Interviewer: The target is the molybdopterin synthase sulfur carrier subunit from Actinomycetota: MAVTVRLVGDLRKFAGSDTIELEGGGCTLGAAFDELARRHPRLGGELFDERGRLHYALVMLIDGRPAAWPEDREKLIEDGGDVLLTRFHSGG
The starting minibinder is: SAEQFMAAVIFQLIKMFKGEPKVRRELKKDPNVFKNTKTEEEARQAFKKAMKKAMKKVKDKKIKKKLSKIKDEVMSEFIEFVEFEKKRAARKAQ

The predicted pose of the binder on its target:
């Protein structure tokens, strides 16, 4: 009864875990990111720049399929679905 | 899947190297190289080969070094992705 966020690479240290469960059934990608940043402000600071835009070095897969921001902001992640997040340091 | 992970990485690298047309062109030549990979190791080797091809087209040492460092980072993160997928499959099998 949740959407699972999987963190790979250095993103884990900003949440203190390699997974985060978002309760409440399915949600949009945008809602998932909002909740993620609210619950884990340090992770939110790494995912979004000061203007609220997602860092371009971030890789996202919704249920194993590549996703884009902001184009997929309203894409639904069904209950039991997952989002994998990772990024490259060297891309900065 | 391993192939989708690597394809997503390549797509993001194409965006990152917007100012490097030779790098972008080489990365775009092999967008489907991962479709026939059947194992994690095959996907890993296909990515390594794609990065080496891109690096060969670049004469600027700074850009080549950046590509090499990204290659190493992705290889490390791929190992973690594979472990995540194994844990996911194990949970679903229970």
């Amino acid at each position: 009864m949740a959407v699972t966020v999987r963190l790979v690479g250095d993103l884990r240290k900003f949440a203190g875990s390699d997974t985060i469960e978002l309760e409440g059934g399915g949600c949009t990608l945008g809602a998932a990111f909002d909740e993620l940043a609210r619950r884990h402000p340090r992770l939110g600071g790494e995912l979004f720049d000061e203007r609220g835009r997602l860092h371009y070095a971030l890789v996202m897969l919704i249920d194993g399929r590549p996703a884009a921001w902001p184009e997929d902001r309203e894409k639904l992640i069904e209950d039991g679905g997952d989002v994998l997040l990772t990024r490259f340091h060297s891309g900065g | 899947s391993a192939e989708q992970f690597m394809a997503a990485v390549i797509f993001q690298l194409i965006k990152m190297f917007k100012g490097e047309p030779k790098v972008r062109r080489e990365l775009k030549k092999d967008p489907n190289v991962f479709k026939n990979t059947k194992t994690e190791e095959e996907a890993r080797q296909a990515f390594k080969k794609a990065m080496k091809k891109a690096m060969k087209k670049v004469k600027d040492k700074k850009i080549k070094k950046k590509l090499s460092k990204i290659k190493d980072e992705v290889m490390s993160e791929f190992i973690e992705f594979v472990e995540f997928e194994k844990k996911r499959a194990a949970r679903k099998a229970q």

Designer: However plausible, all structures and binding effects here are predicted, not measured.

Interviewer: Binder A8 rests against target P66, and binder E73 hydrogen-bonds to target H89 and S90. Is A8L with E73S neutral for binding?

Designer: No, it's predicted to be detrimental. The mutant has no reliable modelled placement, so contacts can't explain why. The starting design remains the parent sequence.

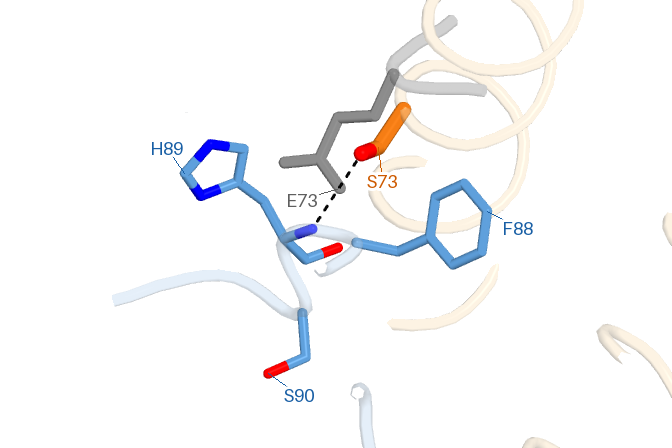
E73S near target F88, H89 and S90, with the old side chain gray, the new one orange and target residues blue. In every panel, a dashed line is a polar contact in that particular model; the text goes by what most predictions agree on, which may be fewer bonds.

Interviewer: Binder K15 has no steady contact, M16 touches target Y56 and F88, and E77 hydrogen-bonds to target T86. Do K15R, M16Y and E77N together favour or disfavour binding?

Designer: They favour predicted binding and enter the parent sequence. R15 reaches target Y56, and Y16 touches target F88. N77 keeps the T86 bond, touches target V8 and bonds to target R87's backbone. An amide both donates and accepts hydrogen bonds, which may suit that strand, though no swap earns credit alone.

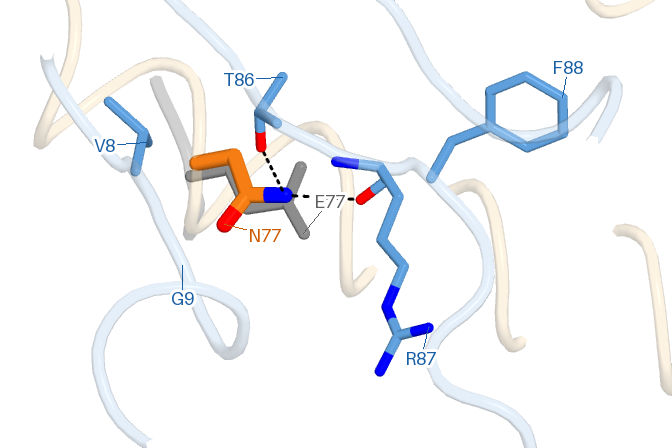
E77N beside target V8, T86 and R87.

Interviewer: Binder E80 touches target V8, bonds to target G9's backbone and forms a salt bridge with target R12. Binder F84 grazes target R6. Would E80D with F84H leave binding unaffected?

Designer: Essentially yes, in the prediction, so neither is kept. D80 preserves all three interactions, suggesting a shorter acid suffices. H84 meets target R6, D18 and L84 and bonds to target L7's backbone, without net benefit.

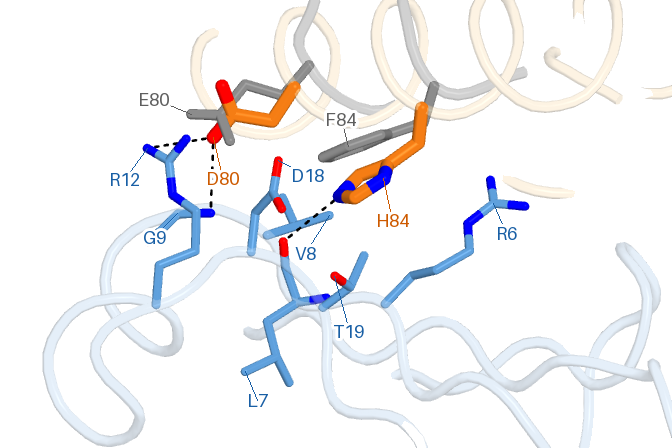
F84H and E80D near target R6, L7, G9, R12 and D18.

Interviewer: Binder L13 touches target F88, while E73 touches target H89 and bonds to target S90. Is L13M with E73I neutral?

Designer: No, it's predicted to be beneficial, and both carry forward. M13 still touches target F88, and I73 lies against target F88 and H89. Nonpolar cover around that phenyl ring may be worth more than the lost hydrogen bonds.

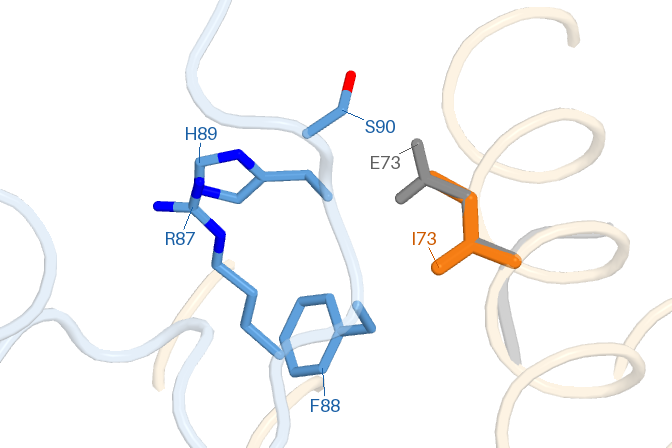
E73I beside target F88, H89 and S90.

Interviewer: Binder E3 has no lasting target contact. Does E3D favour or disfavour binding?

Designer: It favours computed binding and joins the parent sequence. D3 makes no steady contact either, and some contacts with target Y56 and L58 disappear, so the interface doesn't explain the gain.

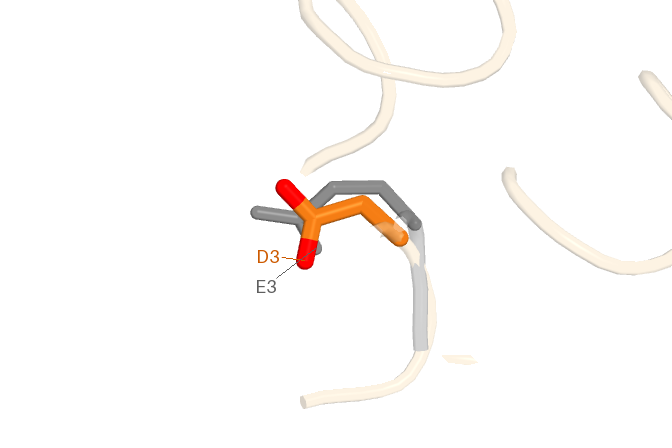
E3D, with no target residue close enough to draw.

Interviewer: Binder E80 still engages target V8, G9 and R12. Is it true that E80R would leave binding unaffected?

Designer: No, predicted binding drops sharply, and E80 stays. R80 touches target V8 but loses the backbone bond and salt bridge. Putting a positive charge beside target R12 probably turns attraction into repulsion.

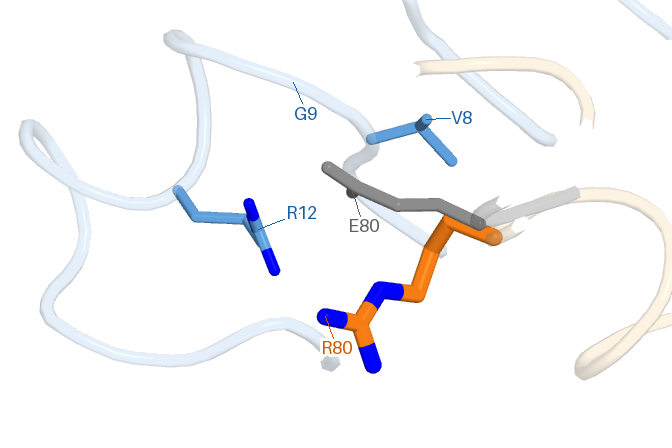
E80R beside target V8, G9 and R12.

Interviewer: Binder E85 has no steady partner, while R88 touches target D63 and pairs with target D82. Is E85Q with R88K neutral?

Designer: Yes, neutral as modelled, and the parent sequence stands. Q85 finds no partner, and K88 keeps the salt bridge to target D82, so either positive side chain seems to serve.

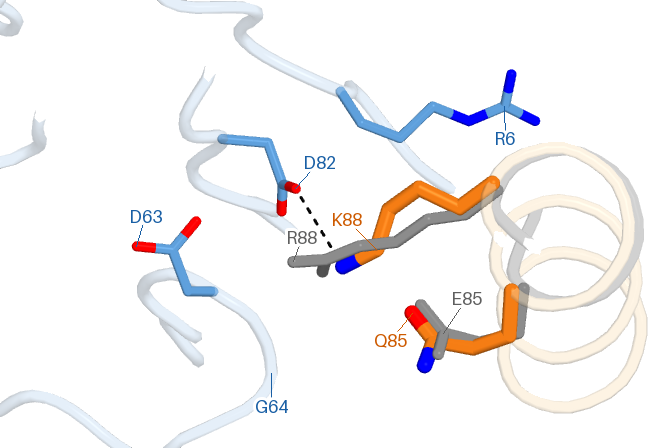
R88K and E85Q near target R6, D63 and D82.

Interviewer: Binder S76 lacks a stable contact, and F84 touches target R6. Does S76K with F84M help or hinder binding?

Designer: It's predicted to help, and both are kept. K76 makes no steady contact, while M84 lies across target R6, V8 and D18. Flexible methionine may follow this surface better than a rigid ring, though K76 could contribute.

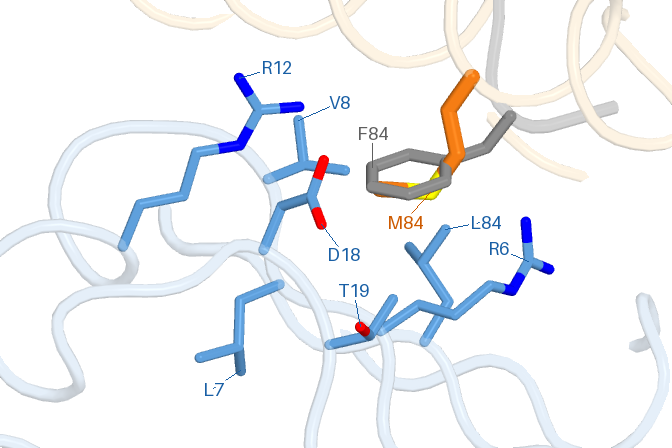
F84M near target R6, V8 and D18.

Interviewer: Binder F11 touches target A68, and F81 touches target L84. Binder Q12 bonds to target Y56's backbone and touches target V59 and F88. Would F11Y, Q12T and F81I leave binding unchanged?

Designer: No, computed binding falls steeply, so the mutant is dropped. Y11 loses its contact, and I81 shifts to target V8. T12 touches target A57, V59 and F88 but lacks the backbone bond, perhaps because threonine is too short. Any of these could matter.

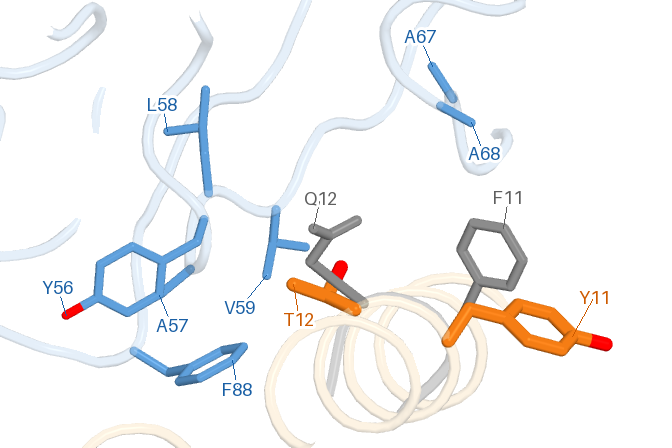
Q12T and F11Y near target Y56, V59, A68 and F88.

Interviewer: Binder R15 now bonds to target W69's backbone and pairs with target E71, while E80 holds target G9 and R12. Is R15E with E80I neutral?

Designer: No, it's predicted to be very detrimental, and neither stays. E15 has no steady contact, and I80 touches only target V8. Each position gives up a salt bridge and a backbone bond, which likely explains the loss.

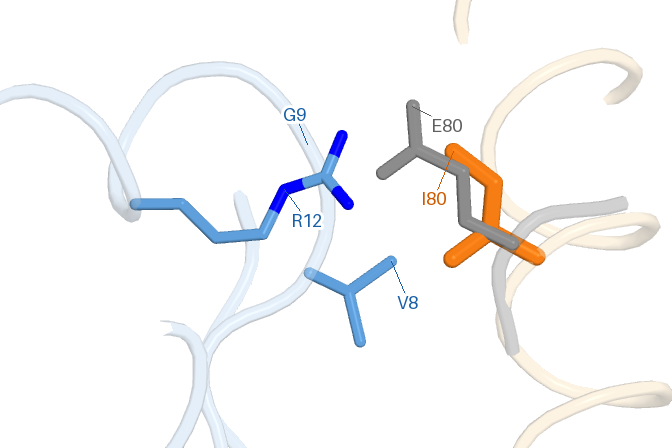
E80I beside target V8, G9 and R12.

Interviewer: Binder I70 touches target F88, M84 spans target R6, V8 and D18, and E85 now pairs with target R6. Do I70L, M84W and E85T favour or disfavour binding?

Designer: Together they strongly disfavour modelled binding and are discarded. L70 still touches target F88, W84 shifts onto target T4, R6, D82 and L84, and T85 loses the salt bridge. Tryptophan's bulk, the missing charge or both may be responsible.

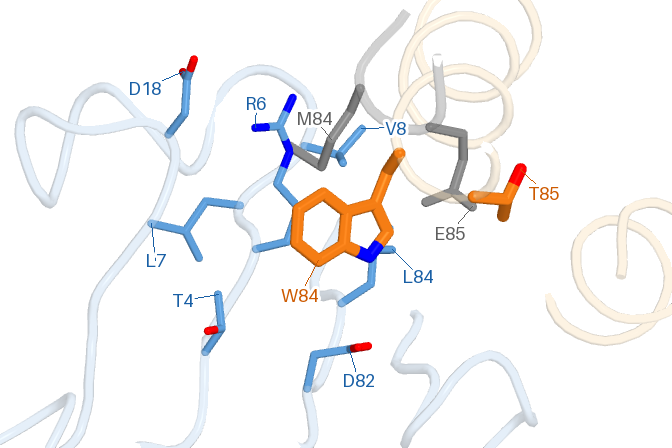
M84W and E85T near target T4, R6, D82 and L84.

Interviewer: Binder Y16 nestles against target Y56, A57, F88 and H89, and F81 against target L84. Would Y16F with F81N leave binding unaffected?

Designer: Yes, essentially, by prediction, so the parent sequence holds. F16 keeps the same neighbours, suggesting the hydroxyl is dispensable. N81 touches target V8 and hydrogen-bonds to target R6, perhaps compensating for the lost ring.

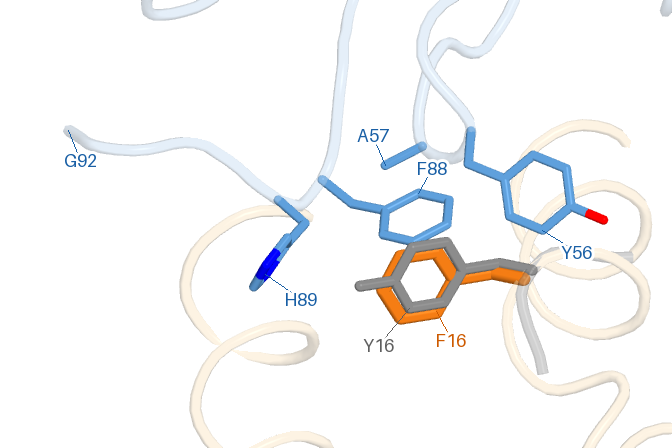
Y16F beside target Y56, A57, F88 and H89.

Interviewer: Binder I10 has no regular target contact. Is I10V neutral?

Designer: Yes, it's computed to be neutral and isn't adopted. V10 makes no steady contact either, so the interface probably doesn't notice the trim.

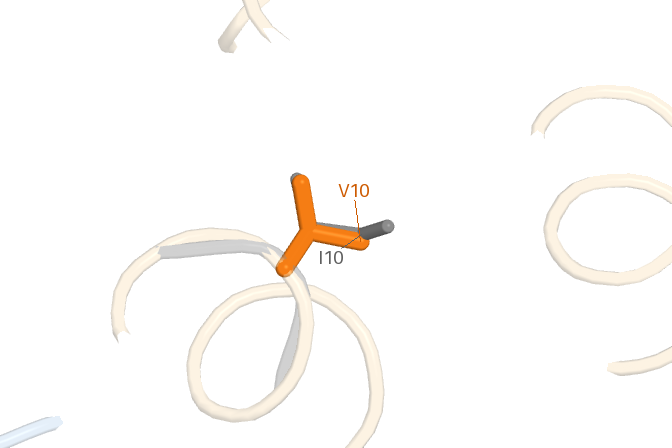
I10V, with no target residue near enough to show.

Interviewer: Binder F11 touches target A68, and K49 has no steady target partner. Does F11L with K49D favour or disfavour binding?

Designer: Neither, in the prediction, and the parent sequence is unchanged. L11 touches target P66 instead, plausibly an even trade along that loop. D49 remains unengaged.

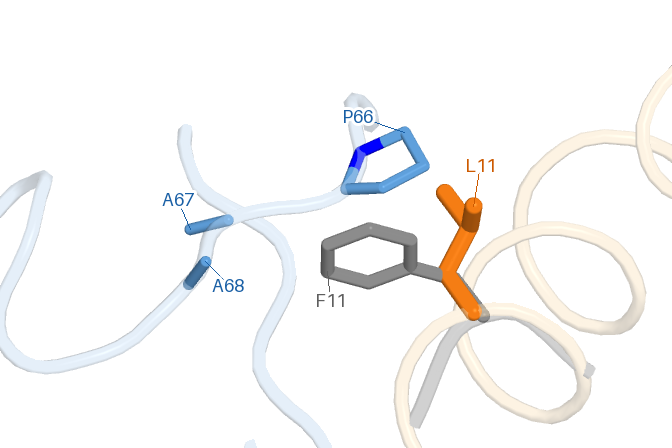
F11L beside target P66, A67 and A68.

Interviewer: Binder Q12 bonds to target Y56's backbone, and M84 covers target R6, V8 and D18. Would binding be unaffected by Q12I with M84Y?

Designer: No, it's expected to drop greatly, and neither is kept. No dependable arrangement emerges, so the new contacts are unknown. Isoleucine can't make glutamine's hydrogen bond, but that is only a possible cause.

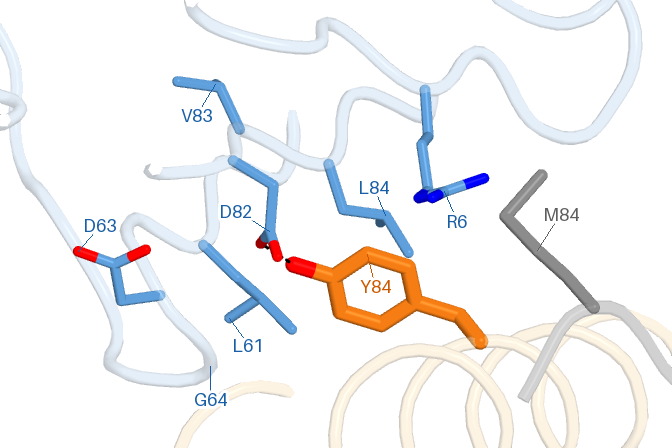
M84Y with target R6, L61, D82 and L84.

Interviewer: Binder E26, in the second helix, has no consistent target contact. Is E26V neutral?

Designer: Yes, predicted binding is about level, so E26 stays. V26 also lacks contacts, which probably explains it, although binder Y16 loses touch with target H89.

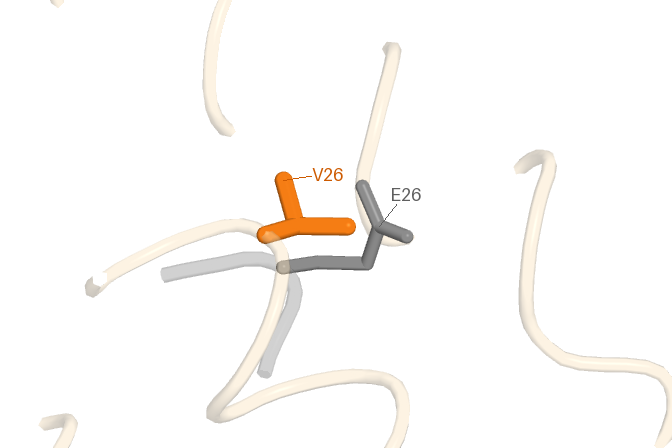
E26V, with no target residue within drawing range.

Interviewer: Binder N77 touches target V8 and bonds to target T86 and R87, and F81 touches target L84. Does N77I with F81V favour or disfavour binding?

Designer: It disfavours predicted binding and isn't retained. I77 touches target V8 and T86, and V81 touches target V8 and L84. That nonpolar contact apparently can't replace the amide's hydrogen bonds, though shrinking F81 may also cost something.

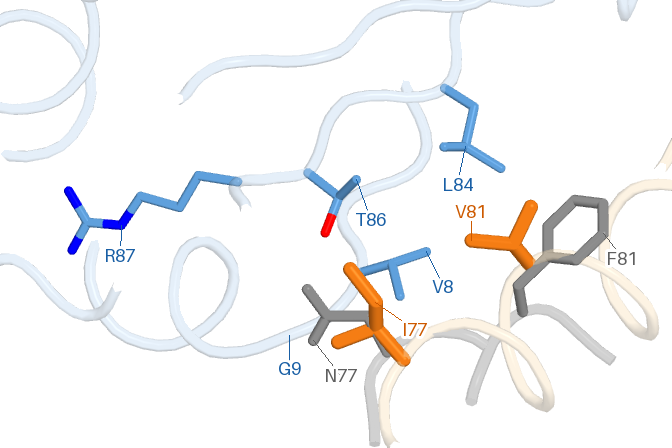
N77I and F81V near target V8, L84, T86 and R87.

Interviewer: Binder A8 sits against target L61 and P66, and R15 holds target W69 and E71. Would A8V with R15K leave binding unaffected?

Designer: No, modelled binding drops heavily, and neither carries forward. Binder V8 adds target V59 to its neighbours, while K15 touches target Y56 and loses both polar links. Lysine may lack arginine's reach, or valine may crowd a tight spot.

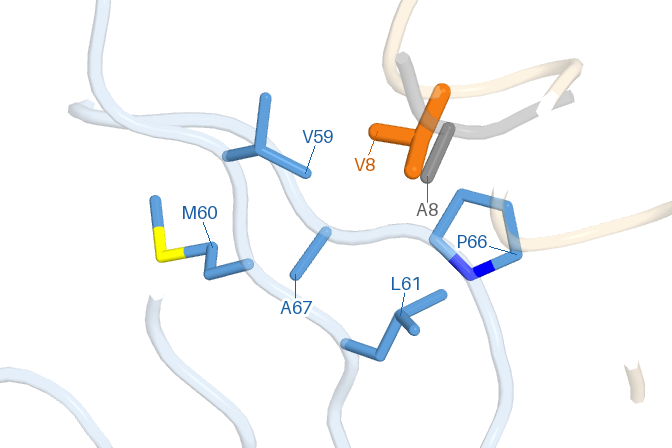
A8V beside target V59, L61 and P66.

Interviewer: Which design comes out best overall?

Designer: The parent sequence carrying E3D, L13M, K15R, M16Y, E73I, S76K, E77N and F84M. It has a confidently modelled interface and is predicted to bind far better than the start: SADQFMAAVIFQMIRYFKGEPKVRRELKKDPNVFKNTKTEEEARQAFKKAMKKAMKKVKDKKIKKKLSKIKDIVMKNFIEFVEMEKKRAARKAQ

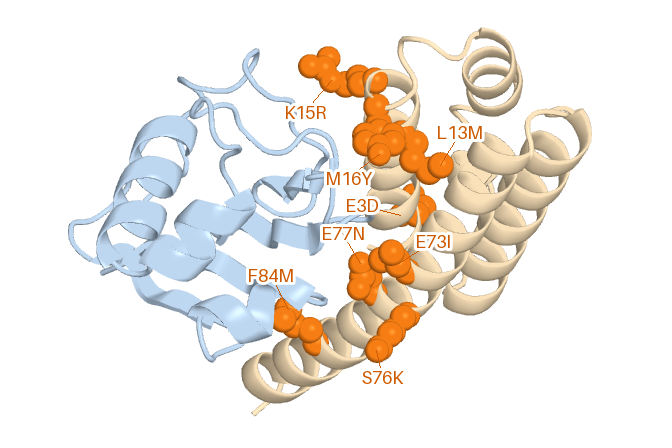
The final complex, with the target pale blue, the binder pale orange and side chains that differ from the start as orange spheres.

Interviewer: What does this target want from a binder?

Designer: The predictions favour an interface built on the binder's first and fourth helices. Binder M13, I70, I73 and an aromatic ring at 16 surround target F88 with nonpolar surface, while flexible M84 covers target R6, V8 and D18. Amides at binder 12 and 77 hydrogen-bond to the target's backbone. Charges should complement each other, with an acid at binder 80 for target R12, arginine at 15 for target E71, and a positive residue at 88 for target D82.

The clearest thing to avoid is a positive charge at binder 80. The predictions also lean against enlarging binder A8, replacing those amides or R15, and putting tryptophan or tyrosine at 84, though these warnings rest on mutants with several swaps.